Antibody Fv variants against an AlpA family phage regulatory protein

The target was a bacterial AlpA family phage regulatory protein: MRILSKRQVKELVLYSPQHIARLEKAGQFPKRVQLGPSRVGWVEDEALDWLQKRLEARDEPVRHS

The starting Fv, numbered sequentially along each chain: VH: QVQLVQSGAEVKKPGSSVKVSCKASGYTFPGLHYEWVRQAPGQGLEWMGIIITLRDLTDYNQRFKGRVTITADESTSTAYMELSSLRSEDTAVYYCARVLNDEDDYDYLWGQGTLVTVSS VL: DIVMTQTPLSLSVTPGQPASISCRSSQSLELVPGFSVLHWYLQKPGQSPQLLIYEVSNRASGVPDRFSGSGSGTDFTLKISRVEAEDVGVYYCMQFLQFPPTFGQGTKLEIK

This is the structural model for those sequences.
Amino acid sequence: MRILSKRQVKELVLYSPQHIARLEKAGQFPKRVQLGPSRVGWVEDEALDWLQKRLEARDEPVRHS
Amino acid sequence: QVQLVQSGAEVKKPGSSVKVSCKASGYTFPGLHYEWVRQAPGQGLEWMGIIITLRDLTDYNQRFKGRVTITADESTSTAYMELSSLRSEDTAVYYCARVLNDEDDYDYLWGQGTLVTVSS
Amino acid sequence: DIVMTQTPLSLSVTPGQPASISCRSSQSLELVPGFSVLHWYLQKPGQSPQLLIYEVSNRASGVPDRFSGSGSGTDFTLKISRVEAEDVGVYYCMQFLQFPPTFGQGTKLEIK
Repeated sequence: MRILSKRQVKELVLYSPQHIARLEKAGQFPKRVQLGPSRVGWVEDEALDWLQKRLEARDEPVRHS
Repeated sequence: QVQLVQSGAEVKKPGSSVKVSCKASGYTFPGLHYEWVRQAPGQGLEWMGIIITLRDLTDYNQRFKGRVTITADESTSTAYMELSSLRSEDTAVYYCARVLNDEDDYDYLWGQGTLVTVSS
Repeated sequence: DIVMTQTPLSLSVTPGQPASISCRSSQSLELVPGFSVLHWYLQKPGQSPQLLIYEVSNRASGVPDRFSGSGSGTDFTLKISRVEAEDVGVYYCMQFLQFPPTFGQGTKLEIK
């Protein structure tokens, strides 16, 4: 299991840090992992899986239940 | 000083292929993605595709119908875009780009552009 | 694909006067409530595009505060409070909610 730093996640995700933080708060981005008192990271495979789903979902309409 | 430096202008015949390179320099770490955008003379911008280097994940604008292939070489910090079965409509300036997401800022870095001319 | 429509396509402005450019999307650009993924680019004559405004209203690094963006949902506006000679070029809006990202047709700004 590899952990991405905050800098690496910001570069990978293609959205601003503020937008990523809102997605995470809304449960729409992988949750951060606390590595120490002021250190956070994200599981690499989770971040990449999220991005891959974003690429794959480009033509799918939002469905209401 | 971070920059994207692209290969030089090319003149191609219809039916051939072109491969444009985009080298990232001035970075202390490898790039995680590269995007390609083109602009025909006097026209607007058209997104072509992206590569995410960690998994070699690619996505292409379906408008190109499989004629575009994007690759990257981590060891040289260079991305490539290949467009096959060239037509005169493919005459354009081709740009590479990537996000710079430094600290709390959001920025975008563009290459200088590569003119590809397709003529018989 | 999400269609982005800009108006006007051409704008001629006296230096020091305001300018306004509209961008409309064929569907909402909200990824989460209150956040739309709409960017503005400026392409100066002979140059590569440069990011001007990201995510509706945030100025990119080095962009003067006379540039501001606003809007939500499907309707967005770029404003220049006092146009200067260096603002000449083509302005593009772009959505990055869905792949493929798509651009508006562009608005050419000229000095009168």

All structures and binding effects described here were predicted by computation, and none was measured.

Round 1. Heavy Leu57→Gln + heavy Arg98→His gave a poorer predicted binder than the starting design, which was retained. Heavy Leu57 in CDR-H2 had rested against target Gln52, and heavy Arg98 in CDR-H3 had formed a salt bridge with target Glu11. The variant could not be placed reliably on the target, so its contacts were unknown. A shorter, mostly neutral histidine would probably lose the salt bridge, but either substitution could have done the damage.

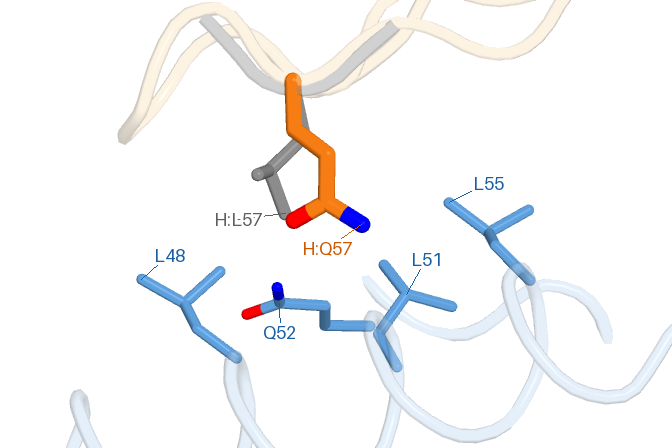
Heavy Leu57→Gln near target Leu48, Leu51, Gln52 and Leu55, with the old side chain in gray, the new one in orange and target residues in blue. Dashes in these pictures mark polar contacts in a single prediction; the text goes by what most predictions agree on, which may be fewer bonds.

Round 2. Heavy Asn101→His left predicted binding about the same and was not kept. This CDR-H3 asparagine had lain against target Lys10 and hydrogen-bonded to its backbone. Histidine preserved the packing without the bond, which suggested that the bond was worth little here or that the ring compensated for it.

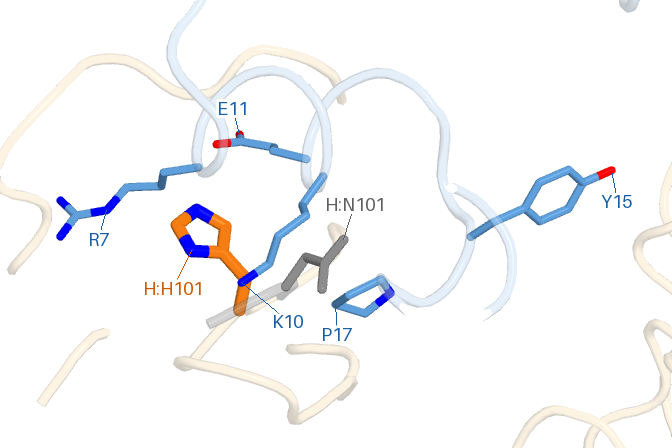
Heavy Asn101→His with target Arg7, Lys10, Glu11, Tyr15 and Pro17.

Round 3. Heavy Asp59→Phe made no clear difference to the score, so the aspartate stayed. From CDR-H2, it had touched target Leu55 and formed a salt bridge with target Arg58. Phenylalanine leaned on both residues, apparently trading a charge pair for nonpolar contact of similar value.

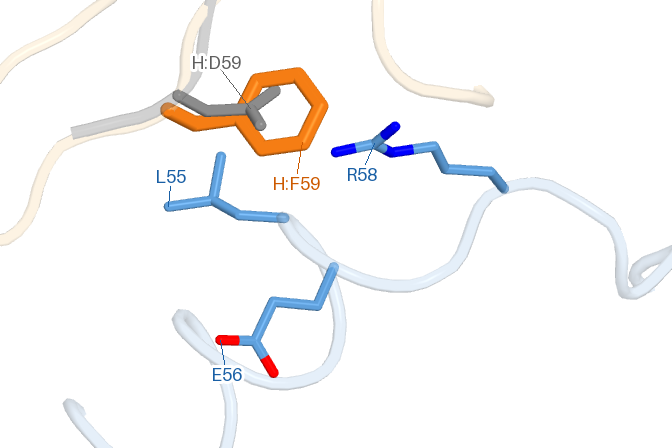
Heavy Asp59→Phe beside target Leu55, Glu56 and Arg58.

Round 4. With light Glu55→Trp, predicted binding was far weaker, and the starting design remained the best so far. The CDR-L2 glutamate had sat against target Ser16 and His19, hydrogen-bonding to both side chains and to the serine backbone. No dependable pose emerged for the variant. Tryptophan cannot accept hydrogen bonds as a carboxylate does, and it was probably too bulky for this polar spot.

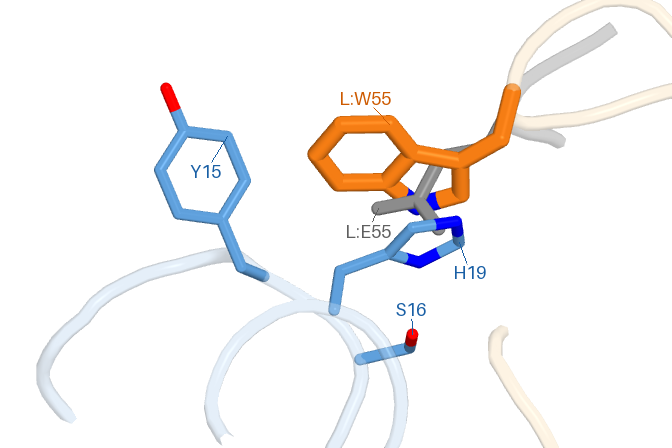
Light Glu55→Trp with target Tyr15, Ser16 and His19.

Round 5. Heavy Glu103→Ala + light Phe35→Met was predicted to boost binding, and the variant became the best design so far. The backbone hydrogen bond from heavy position 103 in CDR-H3 moved from target Lys10 to Arg7. In CDR-L1, methionine covered target Gln18, His19 and Arg22, just as phenylalanine had. Elsewhere, the backbone of light Leu97 gained a hydrogen bond to target Arg54. The loops may have settled more comfortably, but this round could not assign the gain to either substitution.

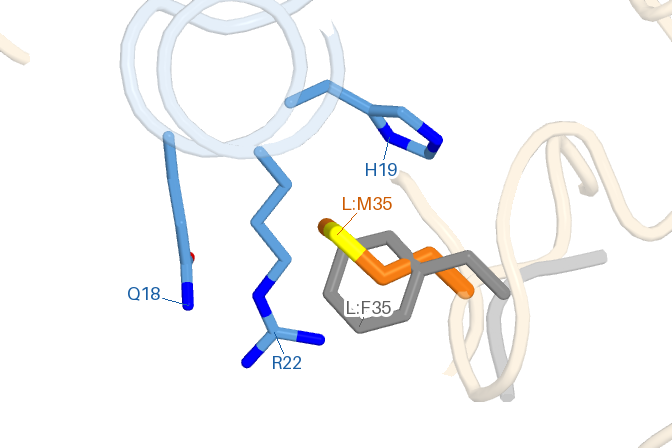
Light Phe35→Met next to target Gln18, His19 and Arg22.

Round 6. Light Leu31→Asp produced a better predicted binder and was carried forward. The CDR-L1 leucine had made nonpolar contact with target Tyr15, His19 and Leu23. Aspartate stayed against target His19, hydrogen-bonded to it and formed a salt bridge with target Arg54, while light Leu97 lost its backbone bond to that arginine. A short acid seemed to suit the neighboring histidine and arginine well enough to outweigh the lost packing.

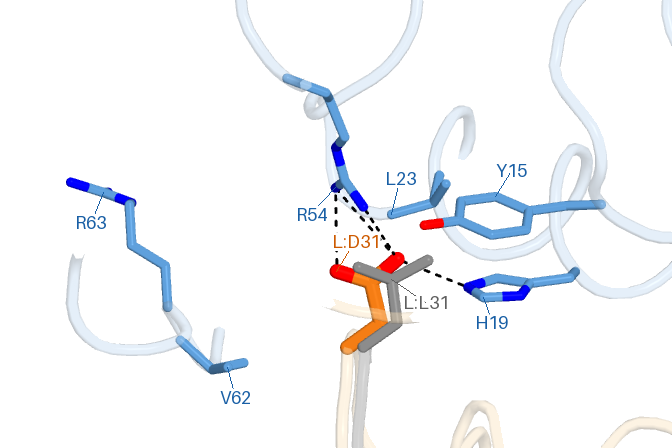
Light Leu31→Asp among target Tyr15, His19, Leu23 and Arg54.

Round 7. Heavy Leu100→Trp + light Asp31→Glu was inferior by the score, and both were dropped. Heavy Leu100 in CDR-H3 had only grazed target Lys10, and tryptophan found no consistent partner. Light Glu31 hydrogen-bonded to target Tyr15 and His19 and lay against Tyr15 and Leu23, but lacked the salt bridge to Arg54. The backbone of light Phe96 picked up that arginine, while contacts with target Leu12, Leu14 and Arg22 were lost elsewhere. The longer acid may have misplaced its charge, although the tryptophan could also have disturbed the fit.

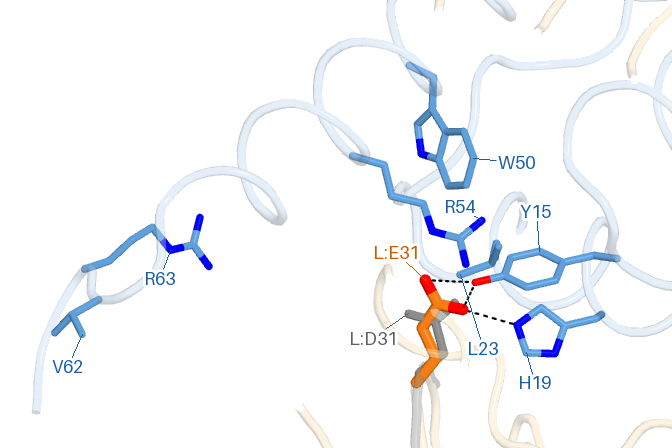
Light Asp31→Glu with target Tyr15, His19, Leu23, Trp50 and Arg54.

Round 8. Light Val37→Phe + light Phe99→Trp was predicted to diminish binding sharply and was discarded. Light position 37 in CDR-L1 still met target Tyr15, and light position 99 in CDR-L3 added target Leu14 to its contact with Leu55. However, light Asp31 stopped packing against target His19, and heavy Arg55 lost a hydrogen bond to the backbone of target Asp45. An unfavorable approach of light Asp1 to target Asp59 also disappeared, without rescuing the result. One or both larger side chains may have crowded the interface and shifted the target.

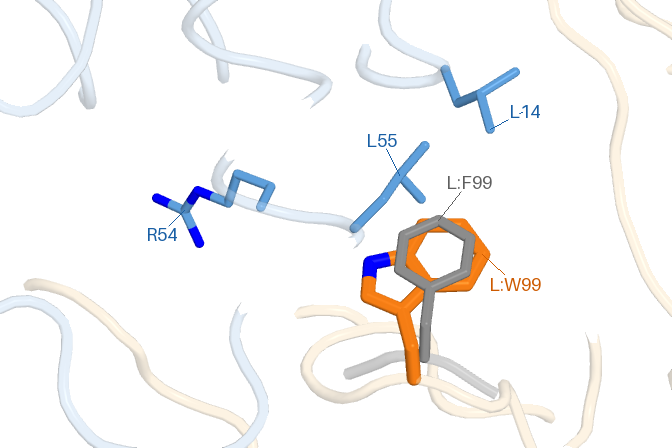
Light Phe99→Trp near target Leu14, Arg54 and Leu55.

Round 9. Predicted binding was stronger with heavy Ala103→Asp, which joined the best design so far. By this stage the alanine's backbone hydrogen bond went to target Lys10, and aspartate made the same bond, so the contacts did not explain the gain. Attraction to target Arg7 and Lys10 was plausible. Still, glutamate had been removed from this position in the favorable pair of round 5, so side-chain length or loop shape may have mattered too.

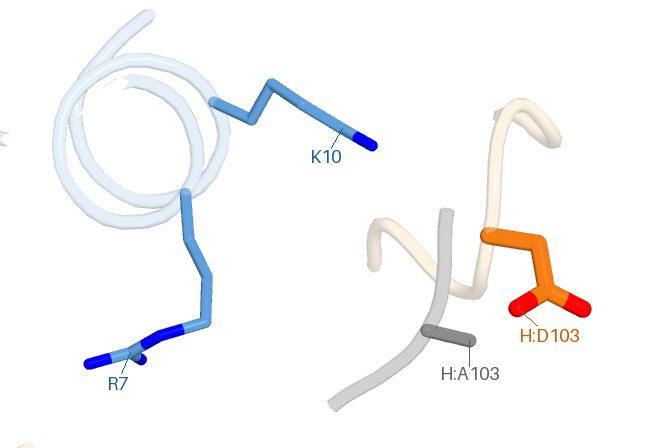
Heavy Ala103→Asp beside target Arg7 and Lys10.

Round 10. Heavy Tyr106→Ile + light Val37→Leu made a much poorer predicted binder, and neither was kept. Heavy Tyr106 in CDR-H3 had hydrogen-bonded to the backbone of target Leu14 and lain across Tyr15 and Ser16, while light Val37 also touched target Tyr15. The variant's placement was too uncertain to read contacts from. Isoleucine offers neither the flat ring nor the hydroxyl, and leucine adds bulk, so either could have spoiled the fit around this target loop.

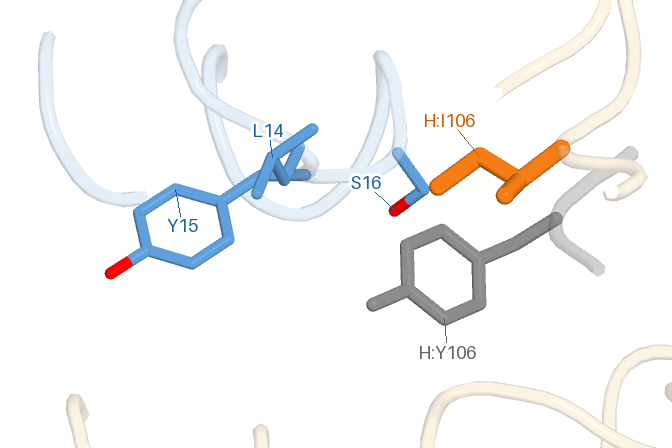
Heavy Tyr106→Ile with target Leu14, Tyr15 and Ser16.

Round 11. Light Phe96→Ile + light Gln98→Tyr scored about level with the best design so far and was not adopted. In CDR-L3, isoleucine kept the packing and backbone hydrogen bond to target Tyr15 but gave up target Leu14. Tyrosine extended the glutamine's contact with target Arg58 to Ala57 and Asp59. Other packing contacts came and went, and the gains and losses appeared to cancel.

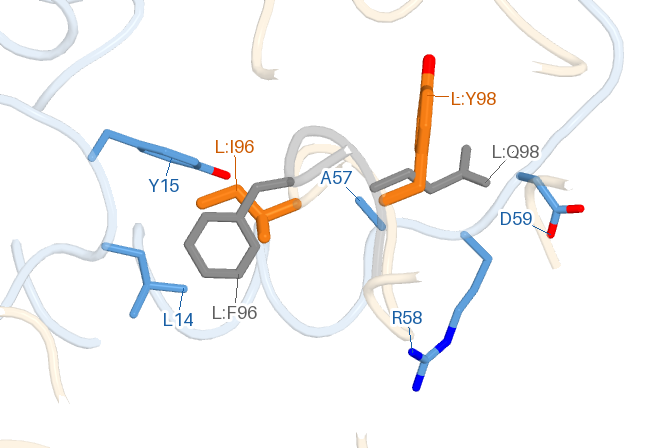
Light Phe96→Ile + light Gln98→Tyr with target Leu14, Tyr15, Ala57, Arg58 and Asp59.

Round 12. Heavy Asp59→Tyr + light Phe96→Tyr was superior by the score, and both were carried forward. Heavy Tyr59 gave up the salt bridge to target Arg58, stayed against target Leu55, reached target Glu56 and hydrogen-bonded to target Asp59. Light Tyr96 kept the phenylalanine's contacts with target Leu14 and Tyr15. Light Asp1 now paired with target Arg58, and heavy Asp103 exchanged its backbone bond to target Lys10 for a salt bridge. Since phenylalanine at heavy position 59 had been neutral, the hydroxyl there may have helped, but neither tyrosine was tested alone.

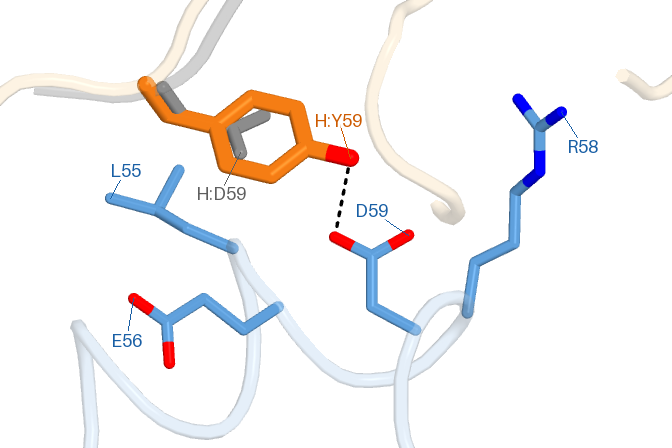
Heavy Asp59→Tyr alongside target Leu55, Glu56, Arg58 and Asp59.

Round 13. After light Glu55→Gln, predicted binding was essentially unchanged, and glutamate was retained. Glutamine still hydrogen-bonded to the side chain of target Ser16, but no longer engaged its backbone or target His19. Heavy Tyr106 also lost its packing against target Leu14, and light Tyr54 against target Ser16. Taken with round 4, this suggested that size and hydrogen-bonding ability counted for more here than charge.

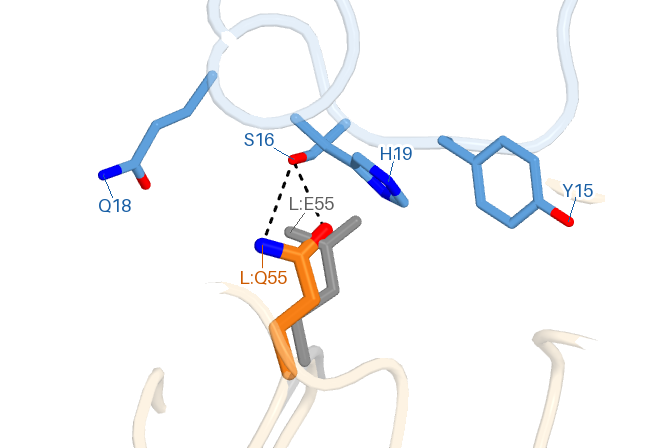
Light Glu55→Gln near target Tyr15, Ser16, Gln18 and His19.

Round 14. Light Met35→Phe, a return to the starting residue, gave a comparable predicted binder, so methionine stayed. Phenylalanine touched only target Arg22, whereas methionine had also reached Gln18 and His19. Light Val37 gained contact with target His19, while heavy Asp103 lost its salt bridge and light Pro33 its backbone bond to target Arg22. The tie hinted that the gain in round 5 owed more to heavy position 103, although the surrounding design had changed since then.

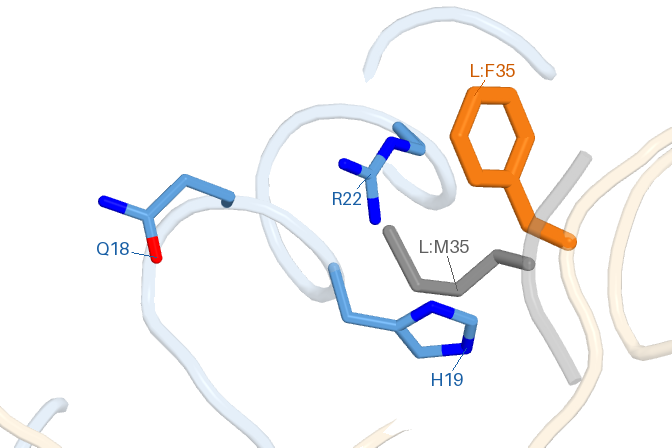
Light Met35→Phe with target Gln18, His19 and Arg22.

Round 15. Heavy Phe29→Leu was predicted neither to boost nor to diminish binding appreciably, and it was not kept. The CDR-H1 phenylalanine had rested on target Arg7, and leucine touched both Arg7 and Glu11. An aromatic ring therefore seemed unnecessary for this contact.

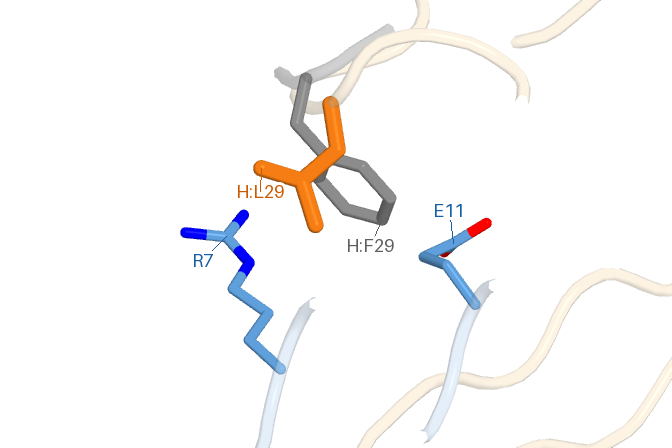
Heavy Phe29→Leu beside target Arg7 and Glu11.

The best design overall came from round 12: VH: QVQLVQSGAEVKKPGSSVKVSCKASGYTFPGLHYEWVRQAPGQGLEWMGIIITLRDLTYYNQRFKGRVTITADESTSTAYMELSSLRSEDTAVYYCARVLNDDDDYDYLWGQGTLVTVSS VL: DIVMTQTPLSLSVTPGQPASISCRSSQSLEDVPGMSVLHWYLQKPGQSPQLLIYEVSNRASGVPDRFSGSGSGTDFTLKISRVEAEDVGVYYCMQYLQFPPTFGQGTKLEIK

Its predicted binding was far stronger than that of the start, and its interface was modelled with confidence. It differed from the start by heavy Asp59→Tyr + heavy Glu103→Asp + light Leu31→Asp + light Phe35→Met + light Phe96→Tyr.

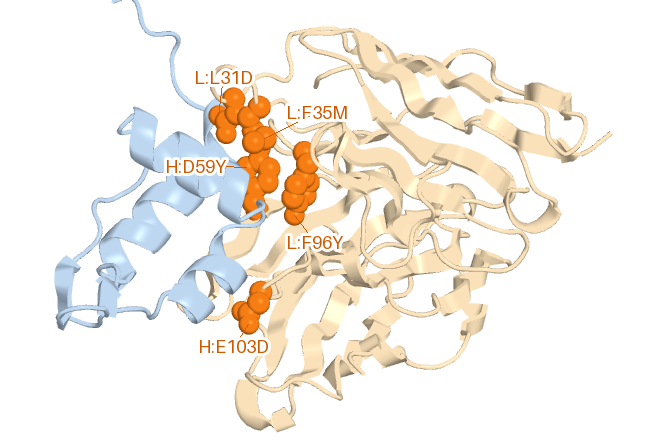
The whole final complex, with the target in pale blue, the binder in pale orange and the side chains that differ from the start as orange spheres.

The predictions favored a binder that fitted closely around the target's Leu14–Ser16 loop. Heavy Tyr106 supplied a ring and a hydrogen bond there, light Val37 a small nonpolar side chain, and light Tyr96 and Phe99 aromatic packing, while light position 55 accepted glutamate or glutamine. Along the target helix bearing Leu48, Leu51 and Leu55, the best design placed the isoleucines and leucines of heavy CDR-H2, with heavy Tyr59 adding both packing and a hydrogen bond.

Around that core, the predictions favored complementary charges, most clearly short acids at light position 31, facing target His19 and Arg54, and at heavy position 103, facing target Lys10. The best design also kept heavy Arg98 opposite target Glu11 and heavy Arg55 opposite target Asp45 and Asp49. Heavy positions 29 and 101 and light position 35 tolerated the alternatives tried.

The clearest thing to avoid was tryptophan at light position 55. On the evidence of paired substitutions only, the predictions also disfavored enlarging light Asp31, Val37 or Phe99 or heavy Leu100, and giving up heavy Leu57, Arg98 or Tyr106.